# An antibody Fv against V-type ATP synthase subunit F

The surface this Fv covers is made of two helical stretches and their neighbouring loops, with aromatic side chains set among acids and lysines. It belongs to subunit F of the V-type ATP synthase from a Candidatus Woesearchaeota archaeon.

Target sequence: MELAVIGREDFCLGFSLAGVRNVFETESPADSLGKVFENAGVGVVVFDESLAEKLDEFEKAKIEASVMPVFVMLSLKEERDDLKRMIKKTLGIEL

Starting Fv: VH: EVQLVESGGGLVQPGGSLRLSCAASEFTFSDYDMSWVRQAPGKGLEWVSVIEVDGSTNYADSVKGRFTISRDNSKNTLYLQMNSLRAEDTGVYYCARVEIYVPLYWGQGTLVTVSS VL: DIQMTQSPSSLSASVGDRVTITCQASQDIRNKLNWYQQKPGKAPKLLIFDASLLQTGVPSRFSASGSGTDFTFTISSLQPEDIATYYCHQDYSYPRTFGQGTRLEIK

Backbone model:
Amino acid sequence: MELAVIGREDFCLGFSLAGVRNVFETESPADSLGKVFENAGVGVVVFDESLAEKLDEFEKAKIEASVMPVFVMLSLKEERDDLKRMIKKTLGIEL
Amino acid sequence: EVQLVESGGGLVQPGGSLRLSCAASEFTFSDYDMSWVRQAPGKGLEWVSVIEVDGSTNYADSVKGRFTISRDNSKNTLYLQMNSLRAEDTGVYYCARVEIYVPLYWGQGTLVTVSS
Amino acid sequence: DIQMTQSPSSLSASVGDRVTITCQASQDIRNKLNWYQQKPGKAPKLLIFDASLLQTGVPSRFSASGSGTDFTFTISSLQPEDIATYYCHQDYSYPRTFGQGTRLEIK
């Protein structure tokens, strides 16, 4: 199972530098959501909380109902430490 | 509320050309993939084409090479350039706003008739 | 290309009947299956997405299930306003495709 990241530039930078392959740097998450749902190999999506206001009710419903991939909403402040712990617990992957 | 209004339909001879427009309002047009879906009289829905936020496009095999989807984000307008028209292209053409690959909001359609 | 085959092509039922429509994909499409309702002279309306999830504002008498290649759409108690043509639609791969439609009428 792979990890994907959807977020603004500053949110995504650390993930790119850590070698995450599926990084979607965007101000408009709707298109990126289609791409992550299309990819059956993605098990976890880290979603930049600052983009949540850009989601409509339909998009929120798809995210909330999703179990593969599971969505993790993070702020820039908490991005690195909380993510590493959560991914390790959920997927058994060491970053 | 999301509004999509198609225009540019009409009567055209086989081999002719026509350009459809879809005027979008009440949402940030540049944030969404947009699609055309058509329906021949008395027949089912046929997906025609999509243009994604990044500008990439895809087409049904039946229209590849003849139809070109495009958008002008400054005018909030989606276009379908239809060339080398055939009788089987006759139908109502719907514009749709696509969300996570799902056509969710639809216009009321514009009729294209290809006939001698 | 993924072909979507609906059954039946048309159906007559009485008010209050349970109605079932099936859709079969020519290959595995996971849960990437949507159901639309279209009334005469109107644009299609999304009822069900991700094979089983009910769109906001859609009455609970509508439901659906399935995954992979075999999908089922059900109206638990048919109402007069449910007279329409119903389409399944796959969003698994390009080109996107619809089923041929099922026309539903009152007996």

All structures and binding outcomes here are predicted by computation, and none is measured. HC and LC mark the antibody's heavy and light chains, each numbered sequentially. Each variant is compared with the parent sequence, the best design up to that point.

## The heavy-chain loops and the light-chain rim

What's the verdict on HC S56N, E99D and I100L? Unfavourable, with far weaker predicted binding. HC L100 lies against target L33, F37, E59 and K62, as the isoleucine does. The shorter acid at HC 99 stays near target D56 and E59, and HC 56 makes no lasting contact in either form. These similar contacts do not explain the loss.

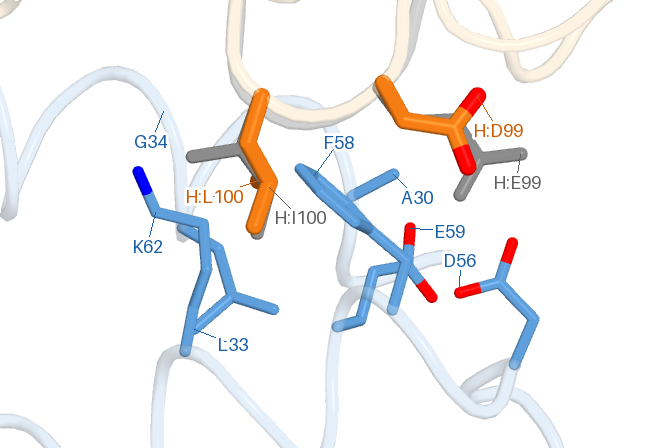
HC I100L and E99D beside target L33, D56, F58, E59 and K62, with old side chains gray, new ones orange and target residues blue. Throughout, dashed lines are the polar contacts of just the one model drawn; the discussion ignores those that don't recur across predictions.

Is binding increased, decreased or unchanged by HC D33G with LC D50F? Greatly decreased, in the prediction. In the parent sequence, HC D33 sits near the like charge of target D31, while LC D50 forms a salt bridge with target K62. Giving up that bridge may be costly, but the variant cannot be placed reliably, so its contacts are unknown.

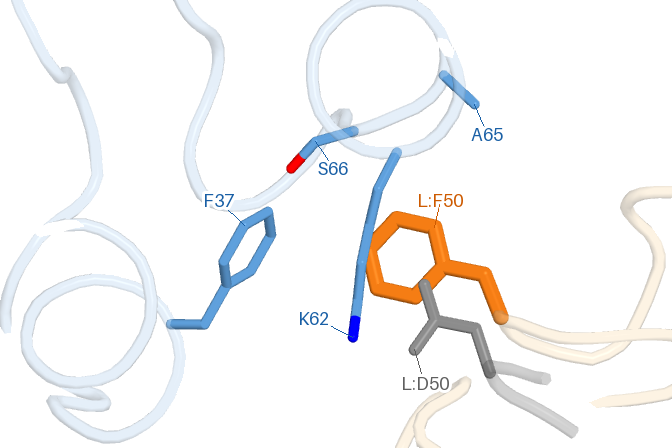
LC D50F beside target F37, K62, A65 and S66.

Is the variant with HC D33W and LC R30I likely to gain or lose affinity? It is predicted to gain. The tryptophan hydrogen-bonds to target D31 and covers target G34, while LC I30 gives up the arginine's contact with target A40. Glycine leaves room on a helix for a broad ring, so trading repulsion for this fit plausibly helps, although neither mutation is tested alone. Both enter the parent sequence.

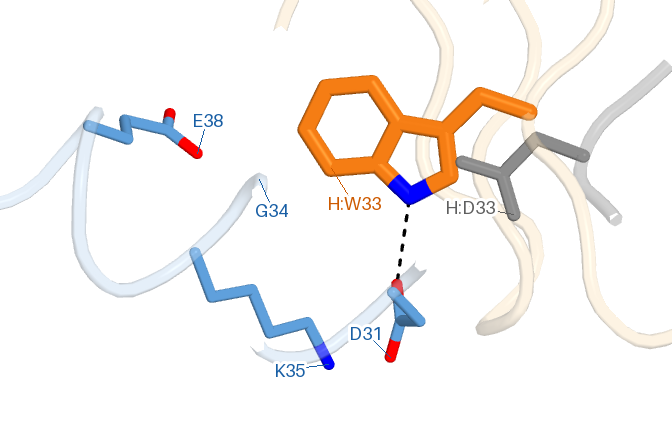
HC D33W beside target D31, G34, K35 and E38.

How do HC E52L, HC E99T and LC K32R fare? Unfavourably, with weaker modelled binding. HC L52 removes an acid near target E38 but finds no stable contact. HC T99 removes another near target D56 and E59, and touches target F58 and E59. LC R32 hydrogen-bonds to the backbone of target F37. These changes look helpful, so the cause is unclear, though LC D50 loses its packing against target K62.

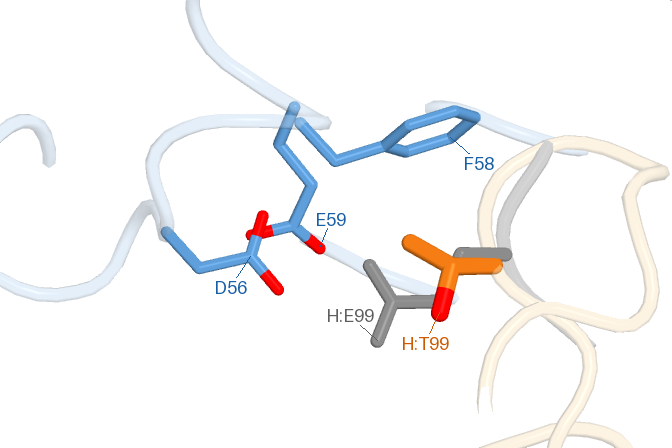
HC E99T beside target D56, F58 and E59.

Do HC D31S and Y32E raise binding, lower it or leave it unchanged? They lower predicted binding sharply. In the parent sequence, HC D31 hydrogen-bonds to target S28 and HC Y32 rests on target A30. No dependable arrangement emerges for the variant. Replacing a ring with an acid beside an acidic surface is one possible cause.

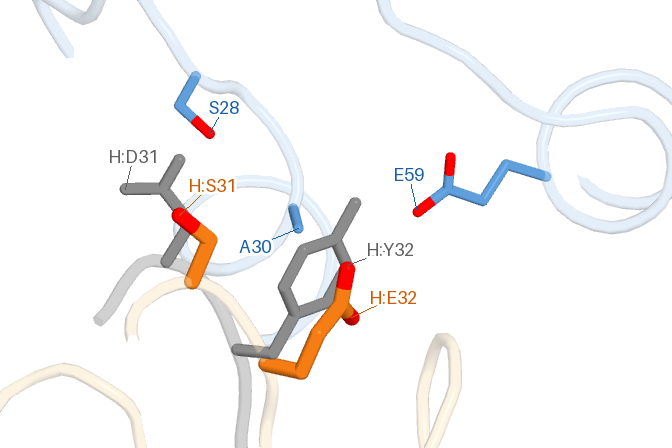
HC D31S and Y32E beside target S28, A30 and E59.

## Around target F37 and F58

Should LC K32R with Q55H gain or lose affinity? It is expected to lose. The parent's lysine lies near the like charge of target K62, whereas the arginine just grazes target F37. LC 55 only brushes target F58 in either form. LC D50 again loses its packing against target K62, which may contribute, with little gained in return.

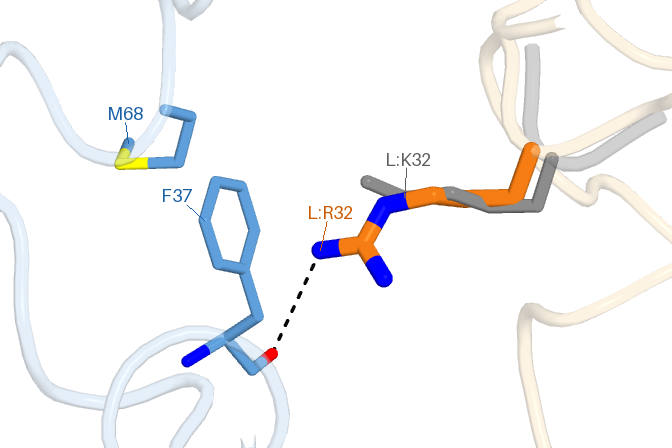
LC K32R beside target F37 and M68.

What's the verdict on HC N58Q, HC Y101L and LC K32R? Favourable: predicted binding improves. HC L101 gives up the tyrosine's hydrogen bonds to the target backbone but sits against target G34, F37 and E38. LC R32 now leans on target F37 and hydrogen-bonds to the backbone of target F37 and M68, while LC Y94 gains a hydrogen bond to target E38. HC 58 has no steady partner before or after.

The same arginine appears in earlier losing variants, so its value may depend on its neighbours, perhaps on the smaller side chain at HC 101. All three mutations join the parent sequence.

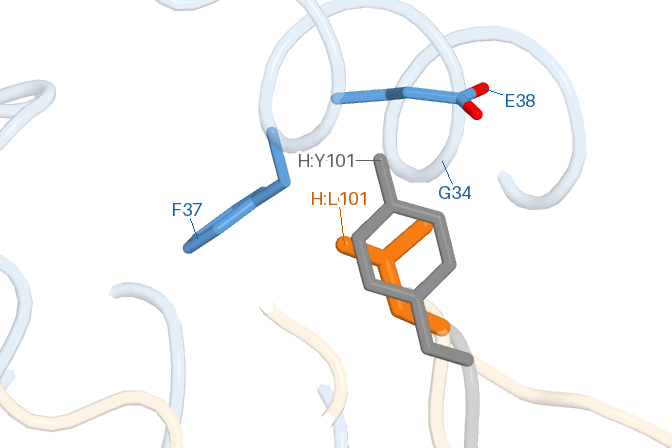
HC Y101L beside target G34, F37 and E38.

Is binding increased, decreased or unchanged with HC L101I, HC V102Y and LC Q55Y? Computed binding is much decreased. Both tyrosines contact target F58, and HC Y102 adds a hydrogen bond to target K62. However, HC I101 no longer reaches target E38, and the salt bridge from HC R97 to target D56 disappears. Extra bulk around target F58 may displace the loop, or the branching of isoleucine may fit less well.

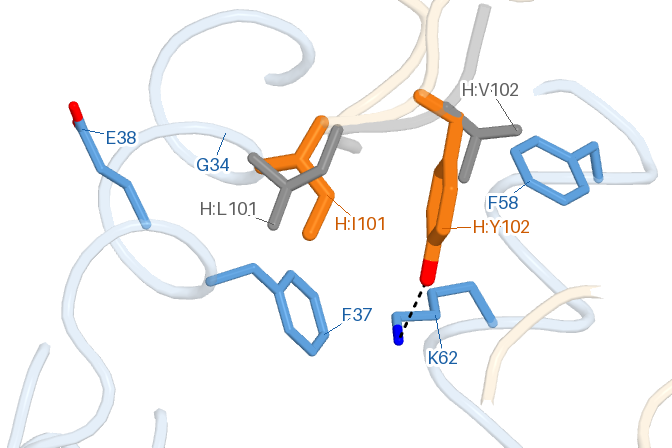
HC L101I and V102Y beside target F37, E38, F58 and K62.

## Along the helix from target A30 to E38

Are HC Y32N, W33R and I100Q likely to add affinity or cost it? A large loss is predicted. HC N32 lets go of target A30, and HC R33 trades the tryptophan's contacts with target D31, G34 and K35 for a salt bridge to target E38. HC Q100 keeps the isoleucine's neighbours and adds hydrogen bonds, but the salt bridges from HC D54 and R97 are lost. The new polar contacts may not repay the cost of shedding water.

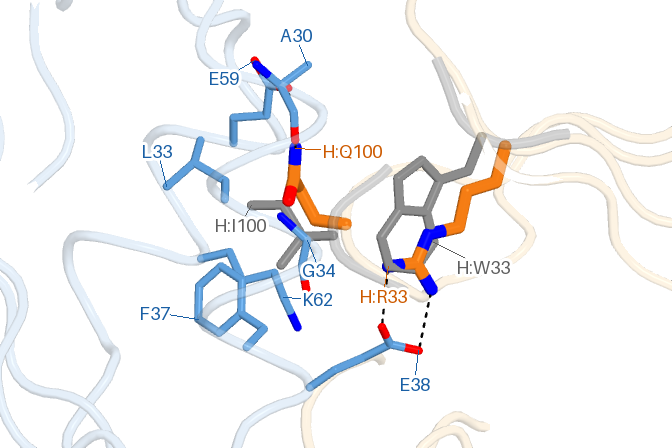
HC I100Q and W33R beside target A30, L33, G34, F37, E38 and E59.

What is the outcome of HC W33R, HC L101M and LC D50W? Unfavourable, with far weaker binding in the model. HC R33 again pairs with target E38, which loses its hydrogen bond from LC Y94. HC M101 keeps target F37 and E38 but misses target G34. LC W50 spreads over target F37, K62, A65 and S66 at the price of the salt bridge, so wider coverage apparently cannot offset the combined losses.

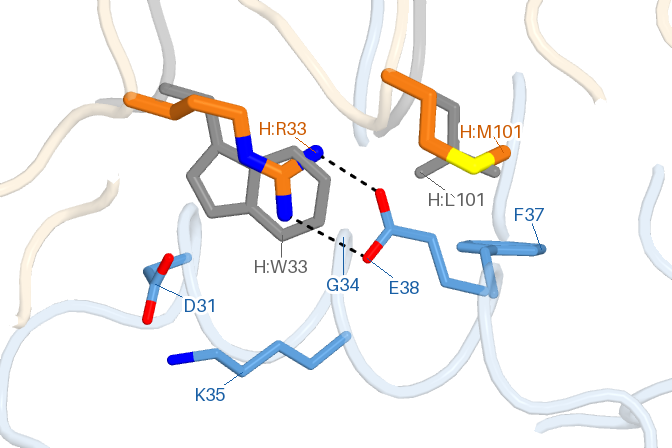
HC W33R and L101M beside target D31, G34, K35, F37 and E38.

Does binding rise, fall or hold with HC W33R, LC R32Q and LC L53R? It is predicted to fall. HC R33 again swaps the ring's contacts for a bridge to target E38. The shorter LC Q32 loses the arginine's hold on the target backbone, while LC R53 touches target A65 as leucine does. Every variant with HC R33 falls behind, which suggests that tryptophan suits this spot better, though other mutations always accompany it.

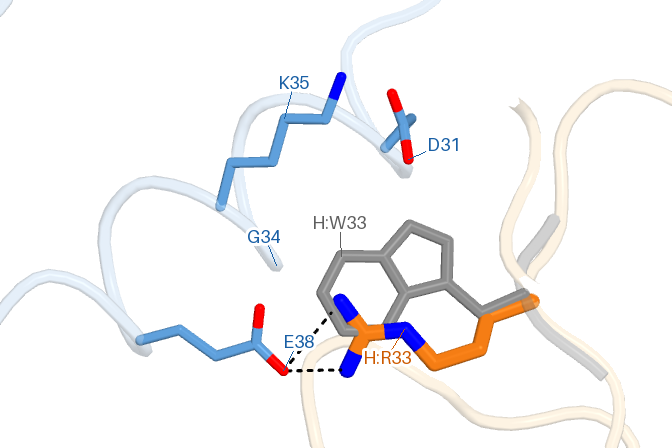
HC W33R beside target D31, G34, K35 and E38.

## The pocket between the helices and its borders

Would HC D31E, HC I100D and LC R32F gain or lose affinity? They are expected to lose heavily. The variant has no trustworthy modelled position, so only the parent's contacts offer clues. Aspartate would put a charge where HC I100 meets the nonpolar target L33 and F37, close to the acidic target E59. LC F32 cannot supply arginine's side-chain hydrogen bonds, and HC E31 lengthens a residue that bonds to target S28.

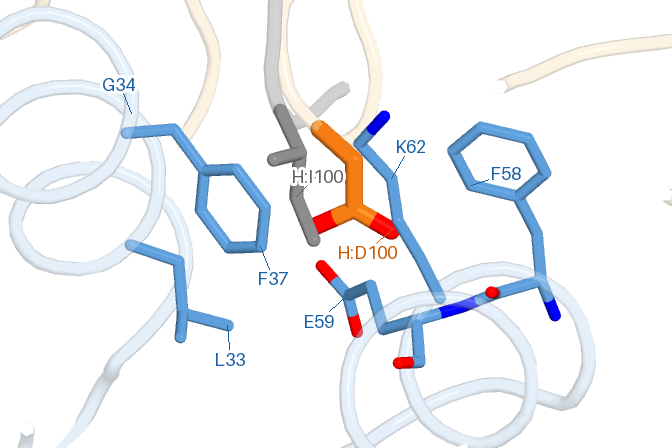
HC I100D, laid onto the parent's pose, beside target L33, F37, E59 and K62.

What's the verdict on HC D54S with LC L53I? Neutral: predicted binding is about the same. HC S54 loses the salt bridge to target K35, LC I53 keeps the contact with target A65, and HC W33 gains one with target E38. That bridge seems dispensable here. The parent sequence is retained.

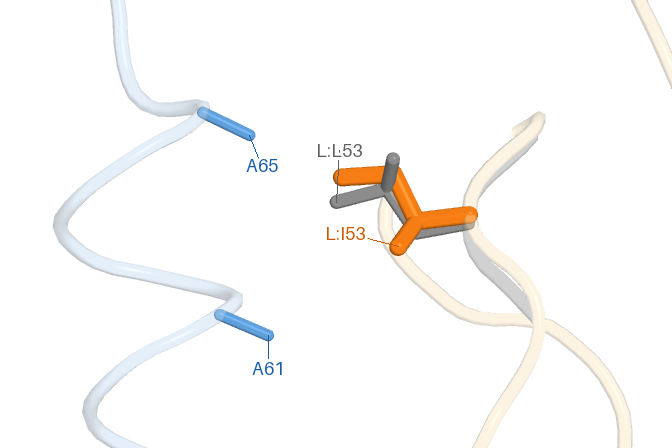
LC L53I beside target A61 and A65.

Is binding increased, decreased or unchanged by HC E52F and E99D? Essentially unchanged, as computed. HC F52 finds no lasting partner, and target K35 loses its bridges to HC E52 and D54, a cost perhaps balanced by less repulsion from target D31 and E38. HC D99 still touches target F58 near the same acids. Neither mutation is kept, but this tolerance of aspartate casts some suspicion on HC I100L in the first variant.

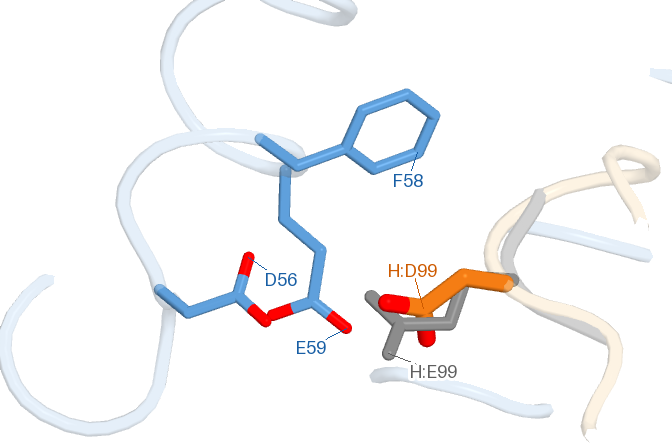
HC E99D beside target D56, F58 and E59.

Is the HC E99L and L101M variant likely to gain or lose affinity? Likely neither, as modelled affinity roughly holds. HC L99 replaces charge repulsion with packing against target D56, F58 and E59, and HC Y105 gains a hydrogen bond to target D56. HC M101 loses contact with target G34. The effects may cancel or may both be small, and the parent sequence stands.

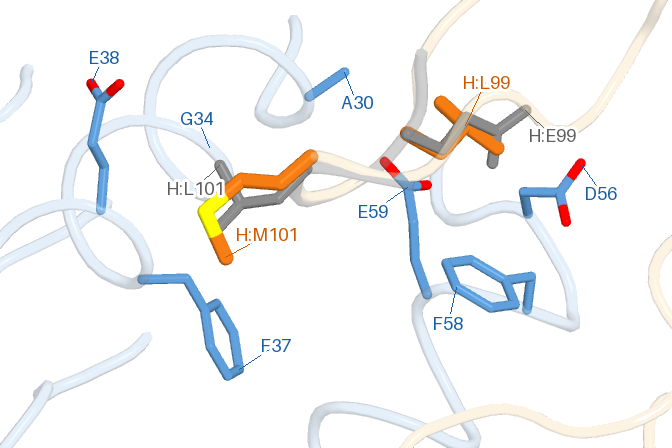
HC E99L and L101M beside target G34, F37, E38, D56, F58 and E59.

## The whole interface

The best design carries HC D33W, N58Q and Y101L with LC R30I and K32R. Its predicted binding is far better than that of the starting Fv, and its interface is modelled with confidence.

Final Fv: VH: EVQLVESGGGLVQPGGSLRLSCAASEFTFSDYWMSWVRQAPGKGLEWVSVIEVDGSTQYADSVKGRFTISRDNSKNTLYLQMNSLRAEDTGVYYCARVEILVPLYWGQGTLVTVSS VL: DIQMTQSPSSLSASVGDRVTITCQASQDIINRLNWYQQKPGKAPKLLIFDASLLQTGVPSRFSASGSGTDFTFTISSLQPEDIATYYCHQDYSYPRTFGQGTRLEIK

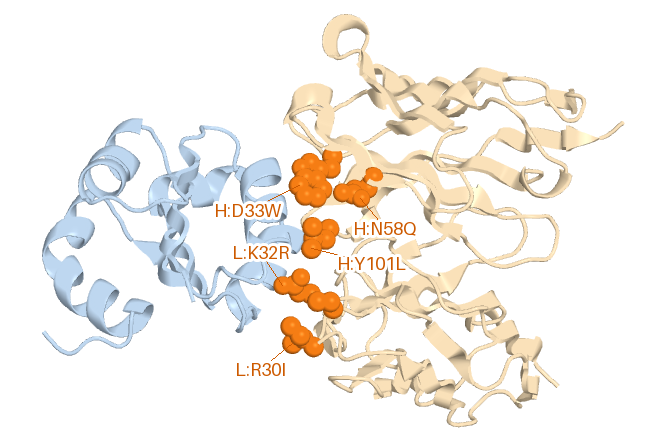
The final complex, with the target pale blue, the binder pale orange and side chains that differ from the start as orange spheres.

Because the mutations come in groups, preferences at single positions remain inferences. The predictions favour tryptophan at HC 33 over target G34, isoleucine at HC 100 between the helices, and leucine at HC 101 against target F37, paired with arginine at LC 32 to reach the target backbone. They also favour keeping HC Y32 on target A30, the salt bridges from LC D50 to target K62 and HC R97 to target D56, and the nonpolar cradle of HC V102, HC L104, LC L46 and LC F49 around target F58.

HC 52, 54 and 99 and LC 53 tolerate some substitutions without a predicted gain. The predictions argue against arginine at HC 33, polar or charged side chains at HC 100, aromatic rings at LC 50 and added bulk around target F58, even where such changes bring new contacts.